Nanobody substitutions against an HTH gntR-type domain-containing protein

The target was an HTH gntR-type domain-containing protein from Microbacteriaceae.

Target sequence: MPVPITEAVSPRRLIRDEVFERLLDAIVGGDLTPGEQLYDAEIEKWAGVSRTPVREALNQLAAMGLVEILPQKRTRVTPINPARLRGLIETTGTLLSGVARDATPFLTDADKQKLRDFQERISGGTDRLDRDRALTESFINVFVRRLDNKTIARLANRHLPEVRRALIVAPTSEAFEKAQPFVGPIVDAAMAGDGKAVAQGVAGYWNEGLITVVEEFEALERNS

Starting nanobody, numbered sequentially along the chain: QVKLEESGGGLVQAGRSLRLSCAASEHLSENFAVGWFRQAPGKERESVAVIKLFFGSTSYADSVKGRFTISRDNAKKTLYLQMNSLKPEDTAVYYCAARRSGYREYDSWGQGTQVTVSS

Predicted complex (target, then binder):
């Protein structure tokens, strides 16, 4: 799911990257749940690797806010903090609104087809993992790749996984349902080359739709 | 909520083996841990063996280490408890239970299957 970066890669870097990607996918997809303790020896056995690439992958995940390294080398999947999640959704919404605005004049026919496919794919009843995959691959990445700004790609790869995790592990899919009405207007605006309308729609998708996931986690805190 | 059903219990002579099965009503996702528990007459229910599905790691009560093995069959939605070198002290009702791996409480339980080990 991250945008590929082509560099010369050492064998240790390849092993660390594989461990990192497998853990990232598990955390974002909810196979490793918020707050779950992570043990180096367990990961070493599971991945068939030594401690060093495991620690490197865990440090990389910690830099993304998906893992916490606690006193005495204890490590856990980051619990969801509603206040932090709100800030992340607002920040990524602002970022992606601008990205989508600026990319819109450069959309190719293939890009536009991907946006229509996304719209059609999510119009039926779709589970959360399918919606997340479609949103990432056929919507966010369309704009991010078209704009071709490597700094933006790095920011998106760094911060979106934590938002995506929250949407996938939330008690309900209500945030996706609340965001759904913005999709048609965004796609129509993109077809018309109207970057300002695209940006407005993306801001709504995030700040009026996806943001409602925060309320679900606030409710969990009150009831715990 | 996943429904669980145990089978494979029965009467067996000490020193012999049994294999218990736990059938899940649906494929258990990787974020589950599945445990076998037992309750002897007049005693509290105790944990016997647990497997965390994502990592495949297992843990065992001291009283059964080296004799019991928990495993799963991904293709059939089935968890197993292989019980070797059975002792009369292993006589109990055995339960299969599931929880999400980040949670402490088991929220899905089977009905139990009786294991009786005769001397």
């Amino acid at each position: 799911m991250p945008v590929p970066i082509t560099e010369a890669v050492s064998p240790r870097r390849l092993i660390r990257d594989e461990v990192f990607e497998r853990l990232l996918d598990a955390i974002v997809g909810g196979d490793l749940t918020p707050g779950e303790q992570l043990y180096d020896a367990e990961i070493e056995k599971w991945a068939g690797v030594s401690r060093t690439p495991v620690r490197e992958a865990l440090n990389q995940l910690a830099a993304m806010g998906l893992v916490e390294i606690l006193p005495q080398k204890r490590t856990r999947v980051t619990p969801i903090n509603p206040a932090r999640l709100r800030g992340l959704i607002e920040t990524t919404g602002t970022l992606l609104s601008g990205v989508a605005r600026d990319a819109t004049p450069f959309l190719t026919d293939a890009d536009k087809q991907k946006l229509r496919d996304f719209q059609e794919r999510i119009s039926g009843g779709t589970d959360r993992l399918d919606r997340d995959r479609a949103l990432t691959e056929s919507f966010i990445n369309v704009f991010v790749r078209r704009l071709d700004n490597k700094t933006i790609a790095r920011l998106a790869n760094r911060h979106l996984p934590e938002v995506r995790r929250a949407l996938i592990v939330a008690p309900t899919s209500e945030a996706f349902e609340k965001a759904q009405p913005f999709v048609g207007p965004i796609v129509d605006a993109a077809m018309a080359g109207d970057g300002k309308a695209v940006a407005q729609g993306v801001a709504g998708y995030w700040n009026e739709g996806l943001i409602t996931v925060v309320e679900e986690f606030e409710a969990l805190e009150r009831n715990s | 909520q996943v429904k669980l059903e145990e089978s494979g219990g029965g009467l067996v002579q000490a020193g012999r083996s049994l294999r218990l099965s736990c059938a899940a009503s649906e494929h258990l996702s990787e974020n589950f841990a599945v445990g076998w528990f037992r309750q002897a007459p007049g005693k509290e229910r105790e944990s016997v063996a647990v497997i965390k599905l994502f990592f495949g790691s297992t843990s065992y009560a001291d009283s059964v280490k080296g004799r019991f093995t928990i495993s799963r069959d991904n293709a059939k939605k089935t968890l197993y408890l292989q019980m070797n070198s059975l002792k009369p002290e292993d006589t109990a009702v055995y339960y299969c239970a599931a929880r999400r791996s980040g949670y402490r409480e088991y929220d899905s339980w089977g009905q139990g299957t009786q294991v009786t080990v005769s001397s």

All structures and binding effects described here were computed, not measured.

Variant 1. The binder substitutions were E to K at position 30 in CDR1 and G to A at position 102 in CDR3. E30 had rested against target D31, and the G102 backbone had hydrogen-bonded to target T33. The prediction read as a probable loss in affinity. No reliable pose emerged to show which substitution was responsible, and both were dropped.

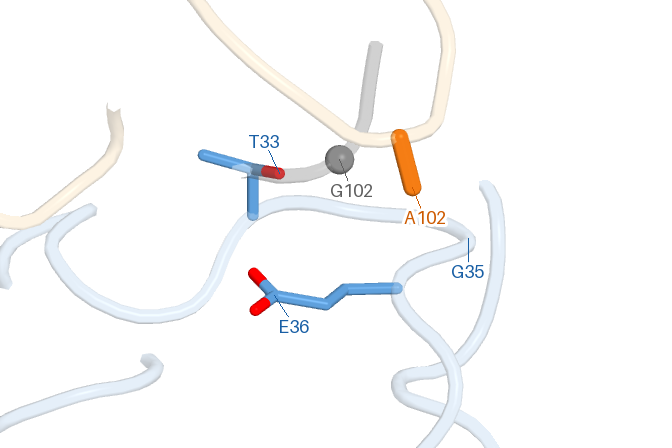
G to A at position 102 near target T33, G35 and E36, with the old residue gray, the new side chain orange and target residues blue. These views use one predicted model apiece and draw its polar contacts as dashes; some don't hold up in repeat predictions, and the text doesn't count them.

Variant 2. E to R at position 30 was paired with F to M at position 55 in CDR2. E30 had touched target D31, while F55 had nestled among target L32, L38, E42, I43 and W46. The predicted consequence for complex formation was no real difference. R30 formed a salt bridge with target D31, and M55 kept the ring's contacts except target L38, suggesting that another hydrophobic side chain could serve there. Neither was kept.

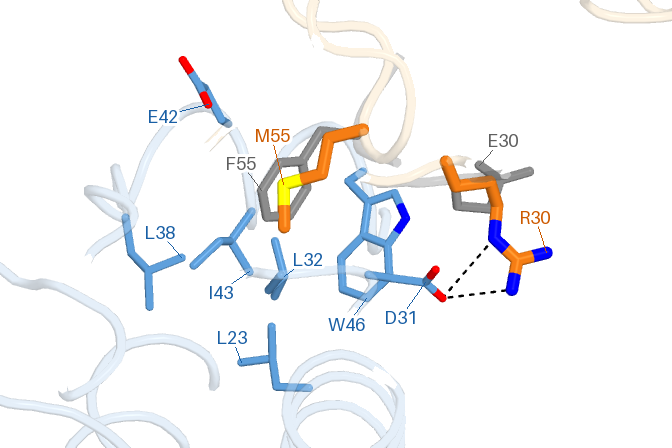
F to M at position 55 and E to R at position 30, with target D31, L32, L38, I43 and W46.

Variant 3. N to R at position 31 in CDR1 came with S to R at position 57 in CDR2. N31 had hydrogen-bonded to the target G30 backbone and touched target D31 and T33; S57 had hydrogen-bonded to target E42. Relative to the best design so far, the pair was predicted to favor complex formation. In a shifted pose, R57 formed salt bridges with target E36 and E42 and hydrogen-bonded to the target Q37 backbone, while R31 only grazed target D31. Binder K52 switched its salt bridge from target E42 to E36, and binder E30 left target D31 to hydrogen-bond with target W46. A long, positive side chain probably suited this acidic patch, although neither substitution was tested alone. Both were carried forward.

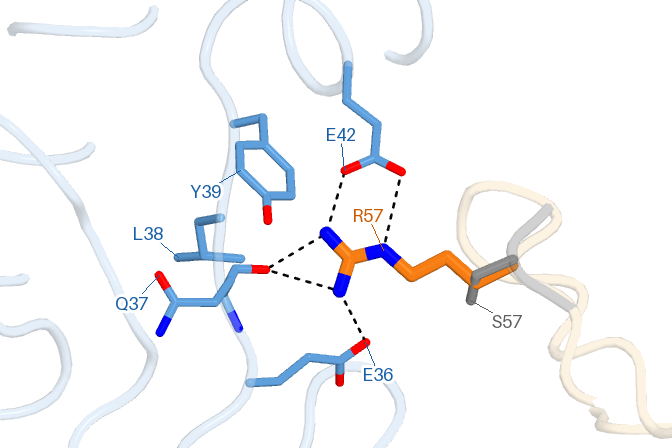
S to R at position 57 near target E36, Q37 and E42, with the old binder laid onto the new pose.

Variant 4. The substitutions were R to A at position 57 and G to K at position 102. R57 had bridged target E36 and E42, and G102 had brushed target G29, G30, I168 and V169. Per the model, the pair probably impaired recognition severely, and no dependable complex resulted. Alanine could not supply the salt bridges, and lysine may have been too large for the glycine's space. Both were discarded.

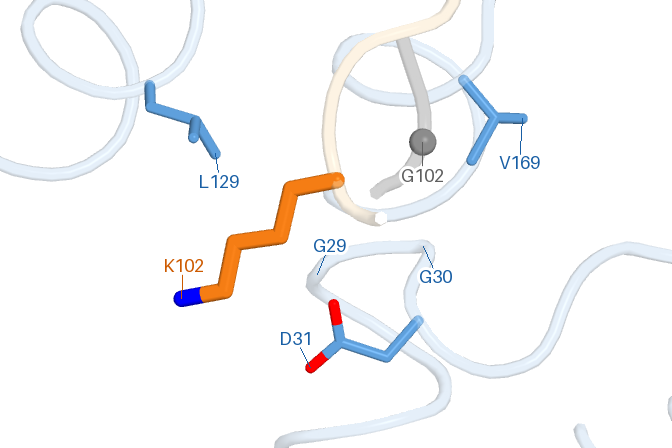
G to K at position 102, with target G29, G30 and V169.

Variant 5. This combined E to R at position 30, K to H at position 52, S to G at position 101 and R to V at position 104. E30 and S101 had hydrogen-bonded to target W46 and D31 respectively, K52 had paired with target E36, and R104 had leaned on target P171. Together, these binder substitutions greatly weakened predicted binding. The pose was uncertain, but disturbing all three CDRs at once plausibly removed too much polar support. None was retained.

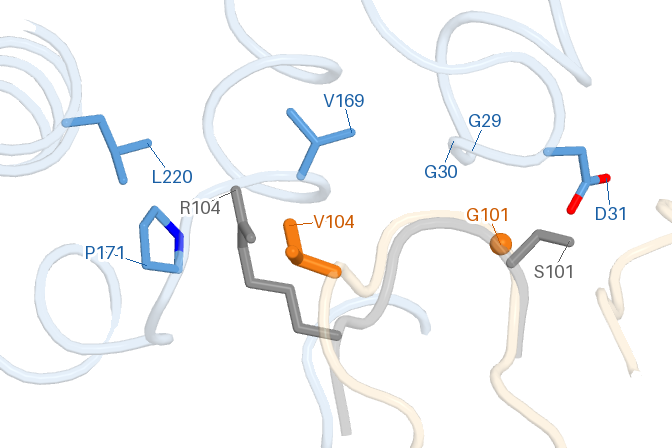
R to V at position 104 and S to G at position 101, with target D31, P171 and L220.

Variant 6. The substitutions were F to K at position 54, F to Y at position 55, R to Y at position 57 and G to L at position 102. Both phenylalanines had covered target L32 and W46, R57 had engaged target E36 and E42, and G102 had skimmed target G29 and G30. The computed result pointed to a large loss in affinity. The binder could not be placed reliably. Charge on a hydrophobic patch, lost salt bridges and crowding could each have contributed, and the set was dropped.

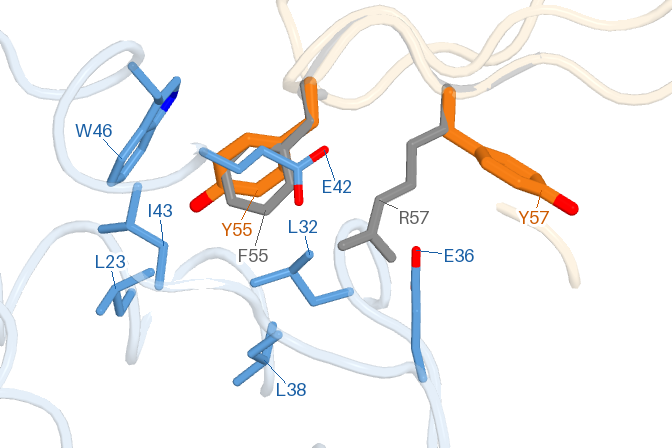
R to Y at position 57 and F to Y at position 55 near target L32, E36, E42 and W46, with the variant laid onto the earlier design's pose.

Variant 7. In CDR3, S to Y at position 101 accompanied R to Q at position 104. S101 had hydrogen-bonded to target D31, and R104 had lain against target P171. For complex formation, the modelled consequence was a loss. Y101 hydrogen-bonded to target D127 and touched target R128, L129 and I168, while Q104 scarcely reached the target. Binder Y103 lost its packing against target R128 and its bond to the target L129 backbone, so the tyrosines may have competed for one surface. Binder E30 also lost its bond to target W46. Neither substitution was kept.

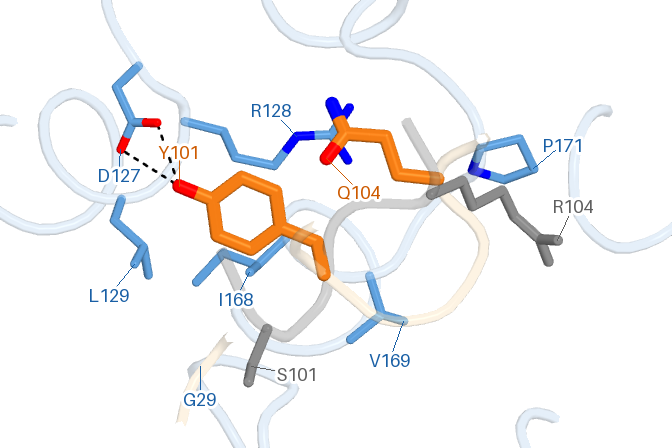
S to Y at position 101 and R to Q at position 104, with target D127, R128, L129 and P171.

Variant 8. S to H at position 101 was joined by Y to A at position 103. S101 had bonded to target D31, while Y103 had lain along target D127, R128 and L129, hydrogen-bonding to the aspartate and the neighboring backbone. Against the best design so far, the pair seemed in the model to strongly disfavor complex formation. No trustworthy pose was found. Removing the tyrosine probably cost an anchor, though histidine may also have mattered. Both were dropped.

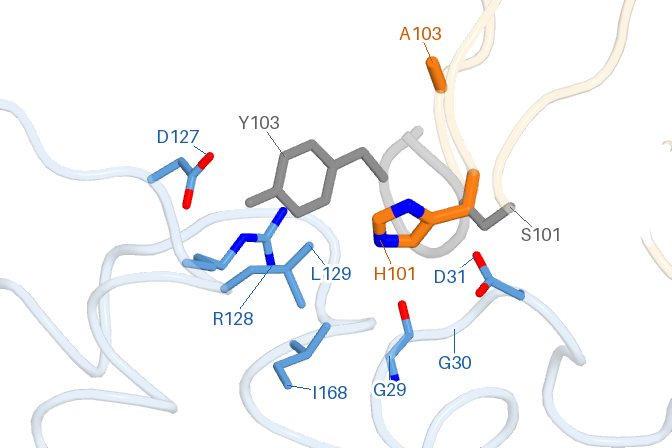
S to H at position 101 and Y to A at position 103, with target D31, D127, R128 and L129.

Variant 9. The substitutions were R to S at position 31 and G to A at position 102. R31 had only grazed target D31, as G102 had target G29, G30, I168 and V169. According to the model, recognition was probably impaired. The pose was unresolved, and such faint earlier contacts did not explain the loss. Neither was carried forward.

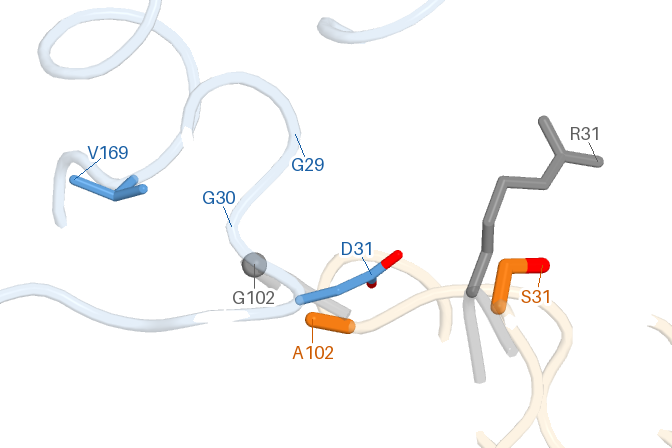
G to A at position 102 and R to S at position 31, with target G29, G30, D31 and V169.

Variant 10. G to A at position 102 was tried with D to S at position 107, also in CDR3. G102 had lightly touched target G29, G30, I168 and V169; D107 had no lasting target contact. The pair strengthened predicted binding. A102 settled against target G30 with a hydrogen bond between their backbones, binder R31 packed against target D31, and S107 stayed off the interface. A methyl group may have improved the fit, and shedding negative charge may have suited the acidic site. Since alanine had also appeared in variants 1 and 9, it could not take sole credit. Both were kept.

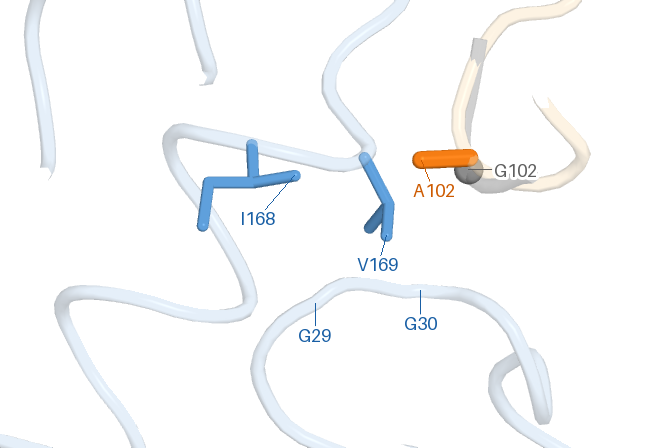
G to A at position 102, with target G29, G30, I168 and V169.

Variant 11. L to G at position 53 in CDR2 came with S to T at position 101. L53 had made no persistent target contact, and S101 by now only brushed target G30, D31 and T33. The prediction suggested a probable drop in affinity. T101 packed against target D31, G53 remained out of contact, and binder Y103 lost its packing against target D127. Glycine may have loosened CDR2, though the contacts did not establish this. Both were set aside.

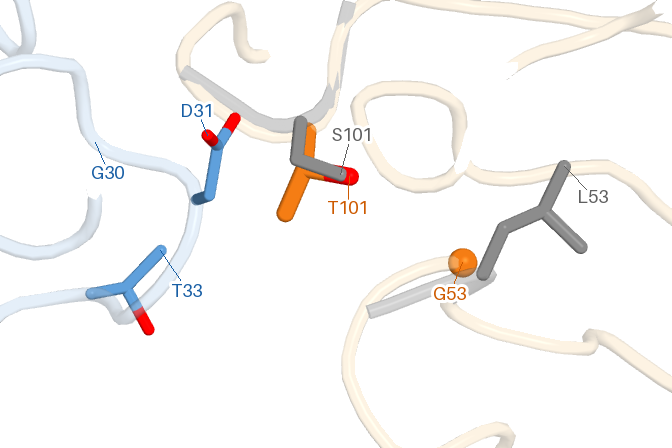
S to T at position 101 and L to G at position 53, with target G30, D31 and T33.

Variant 12. This combined A to T at position 33, F to I at position 54, S to T at position 101 and Y to W at position 106. F54 had contacted target A26, D31, L32 and W46, and S101 had skimmed the loop around target D31; A33 and Y106 had no stable target contacts. The computed effect on complex formation was a gain. I54 kept the ring's contacts except target A26, T101 rested on target D31, and binder T33 and W106 stayed off the interface. Binder K52 gained a hydrogen bond to the target D31 backbone, and binder R57 reached target Y39. The branched side chains may have seated the loops better, but no contribution was isolated. All four were carried forward.

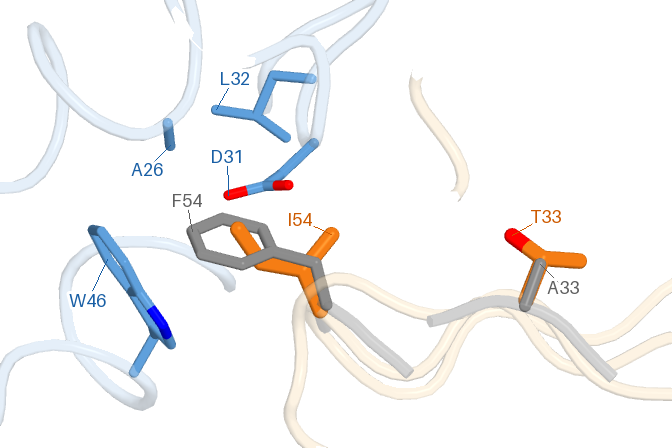
F to I at position 54 and A to T at position 33, with target A26, D31, L32 and W46.

Variant 13. The substitutions were R to S at position 31, I to F at position 54, R to K at position 99 and R to P at position 104. R31 had by now formed salt bridges with target D25 and D31, I54 had touched target D31, L32 and W46, and R104 had met target P171 and L220; R99 had no regular target partner. Compared with the best design so far, the set was predicted to disfavor complex formation. S31 offered only a hydrogen bond to target D31, F54 regained target A26, K99 stayed clear, and P104 kept only target P171. Binder A102 and Y103 lost bonds to the backbones of target G30 and R128 respectively. Lost charge pairing and a proline-constrained CDR3 were plausible causes. None was kept.

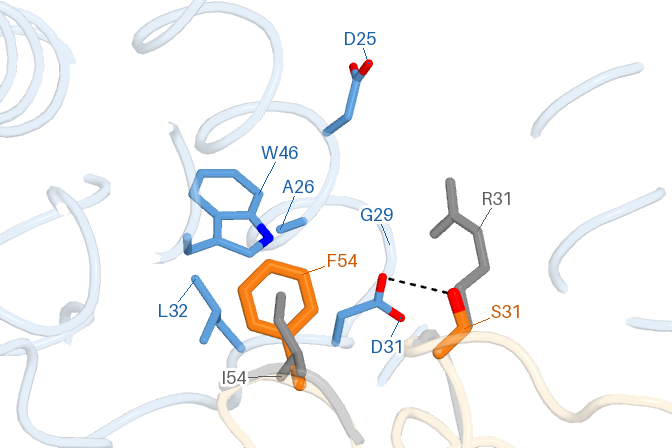
I to F at position 54 and R to S at position 31, with target D25, A26, D31, L32 and W46.

Variant 14. F to N at position 55 was paired with R to D at position 100. F55 had sat against target L32, E42, I43 and W46, whereas R100 had just reached target L129. In the model, recognition was probably much impaired, and no credible pose remained. Small, polar asparagine likely covered the hydrophobic patch poorly, and aspartate added negative charge near an acidic surface. Both were discarded.

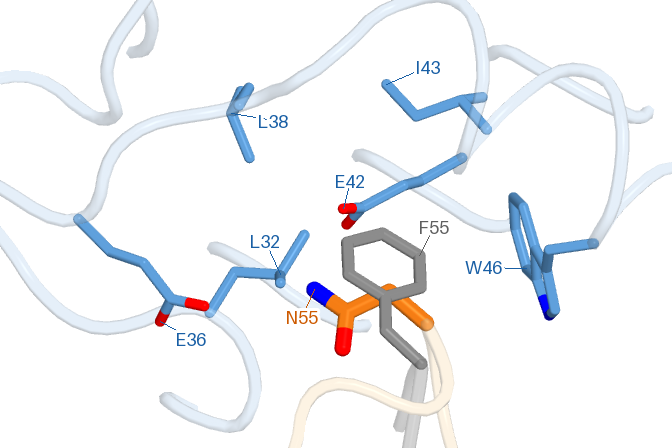
F to N at position 55, with target L32, E42, I43 and W46.

Variant 12 was the best design overall, with predicted binding far better than that of the starting nanobody.

Final sequence: QVKLEESGGGLVQAGRSLRLSCAASEHLSERFTVGWFRQAPGKERESVAVIKLIFGRTSYADSVKGRFTISRDNAKKTLYLQMNSLKPEDTAVYYCAARRTAYREWSSWGQGTQVTVSS

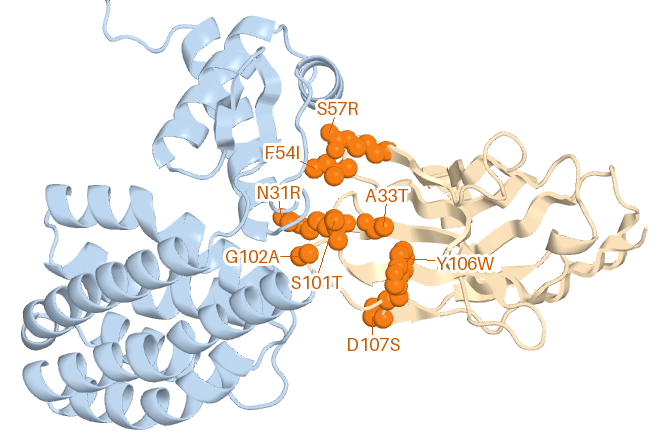
The whole final complex, with the target pale blue, the binder pale orange and side chains that differ from the start as orange spheres.

The predictions favored hydrophobic side chains at binder positions 54 and 55, covering target L32, I43 and W46. Around them they favored positive charge, with binder R31 facing target D25 and D31, binder K52 facing target E36, and binder R57 spanning target E36 and E42. Binder E30 added a hydrogen bond to target W46. In CDR3, the preferred arrangement had small residues at positions 101 and 102 against target G30 and D31, tyrosine at 103 along target D127 to L129, and arginine at 104 against target P171 and L220. Although every substitution was tested alongside others, the predictions argued against polar or charged residues at 54 and 55, bulk at 101 and 102, and giving up binder R31, R57, Y103 or R104.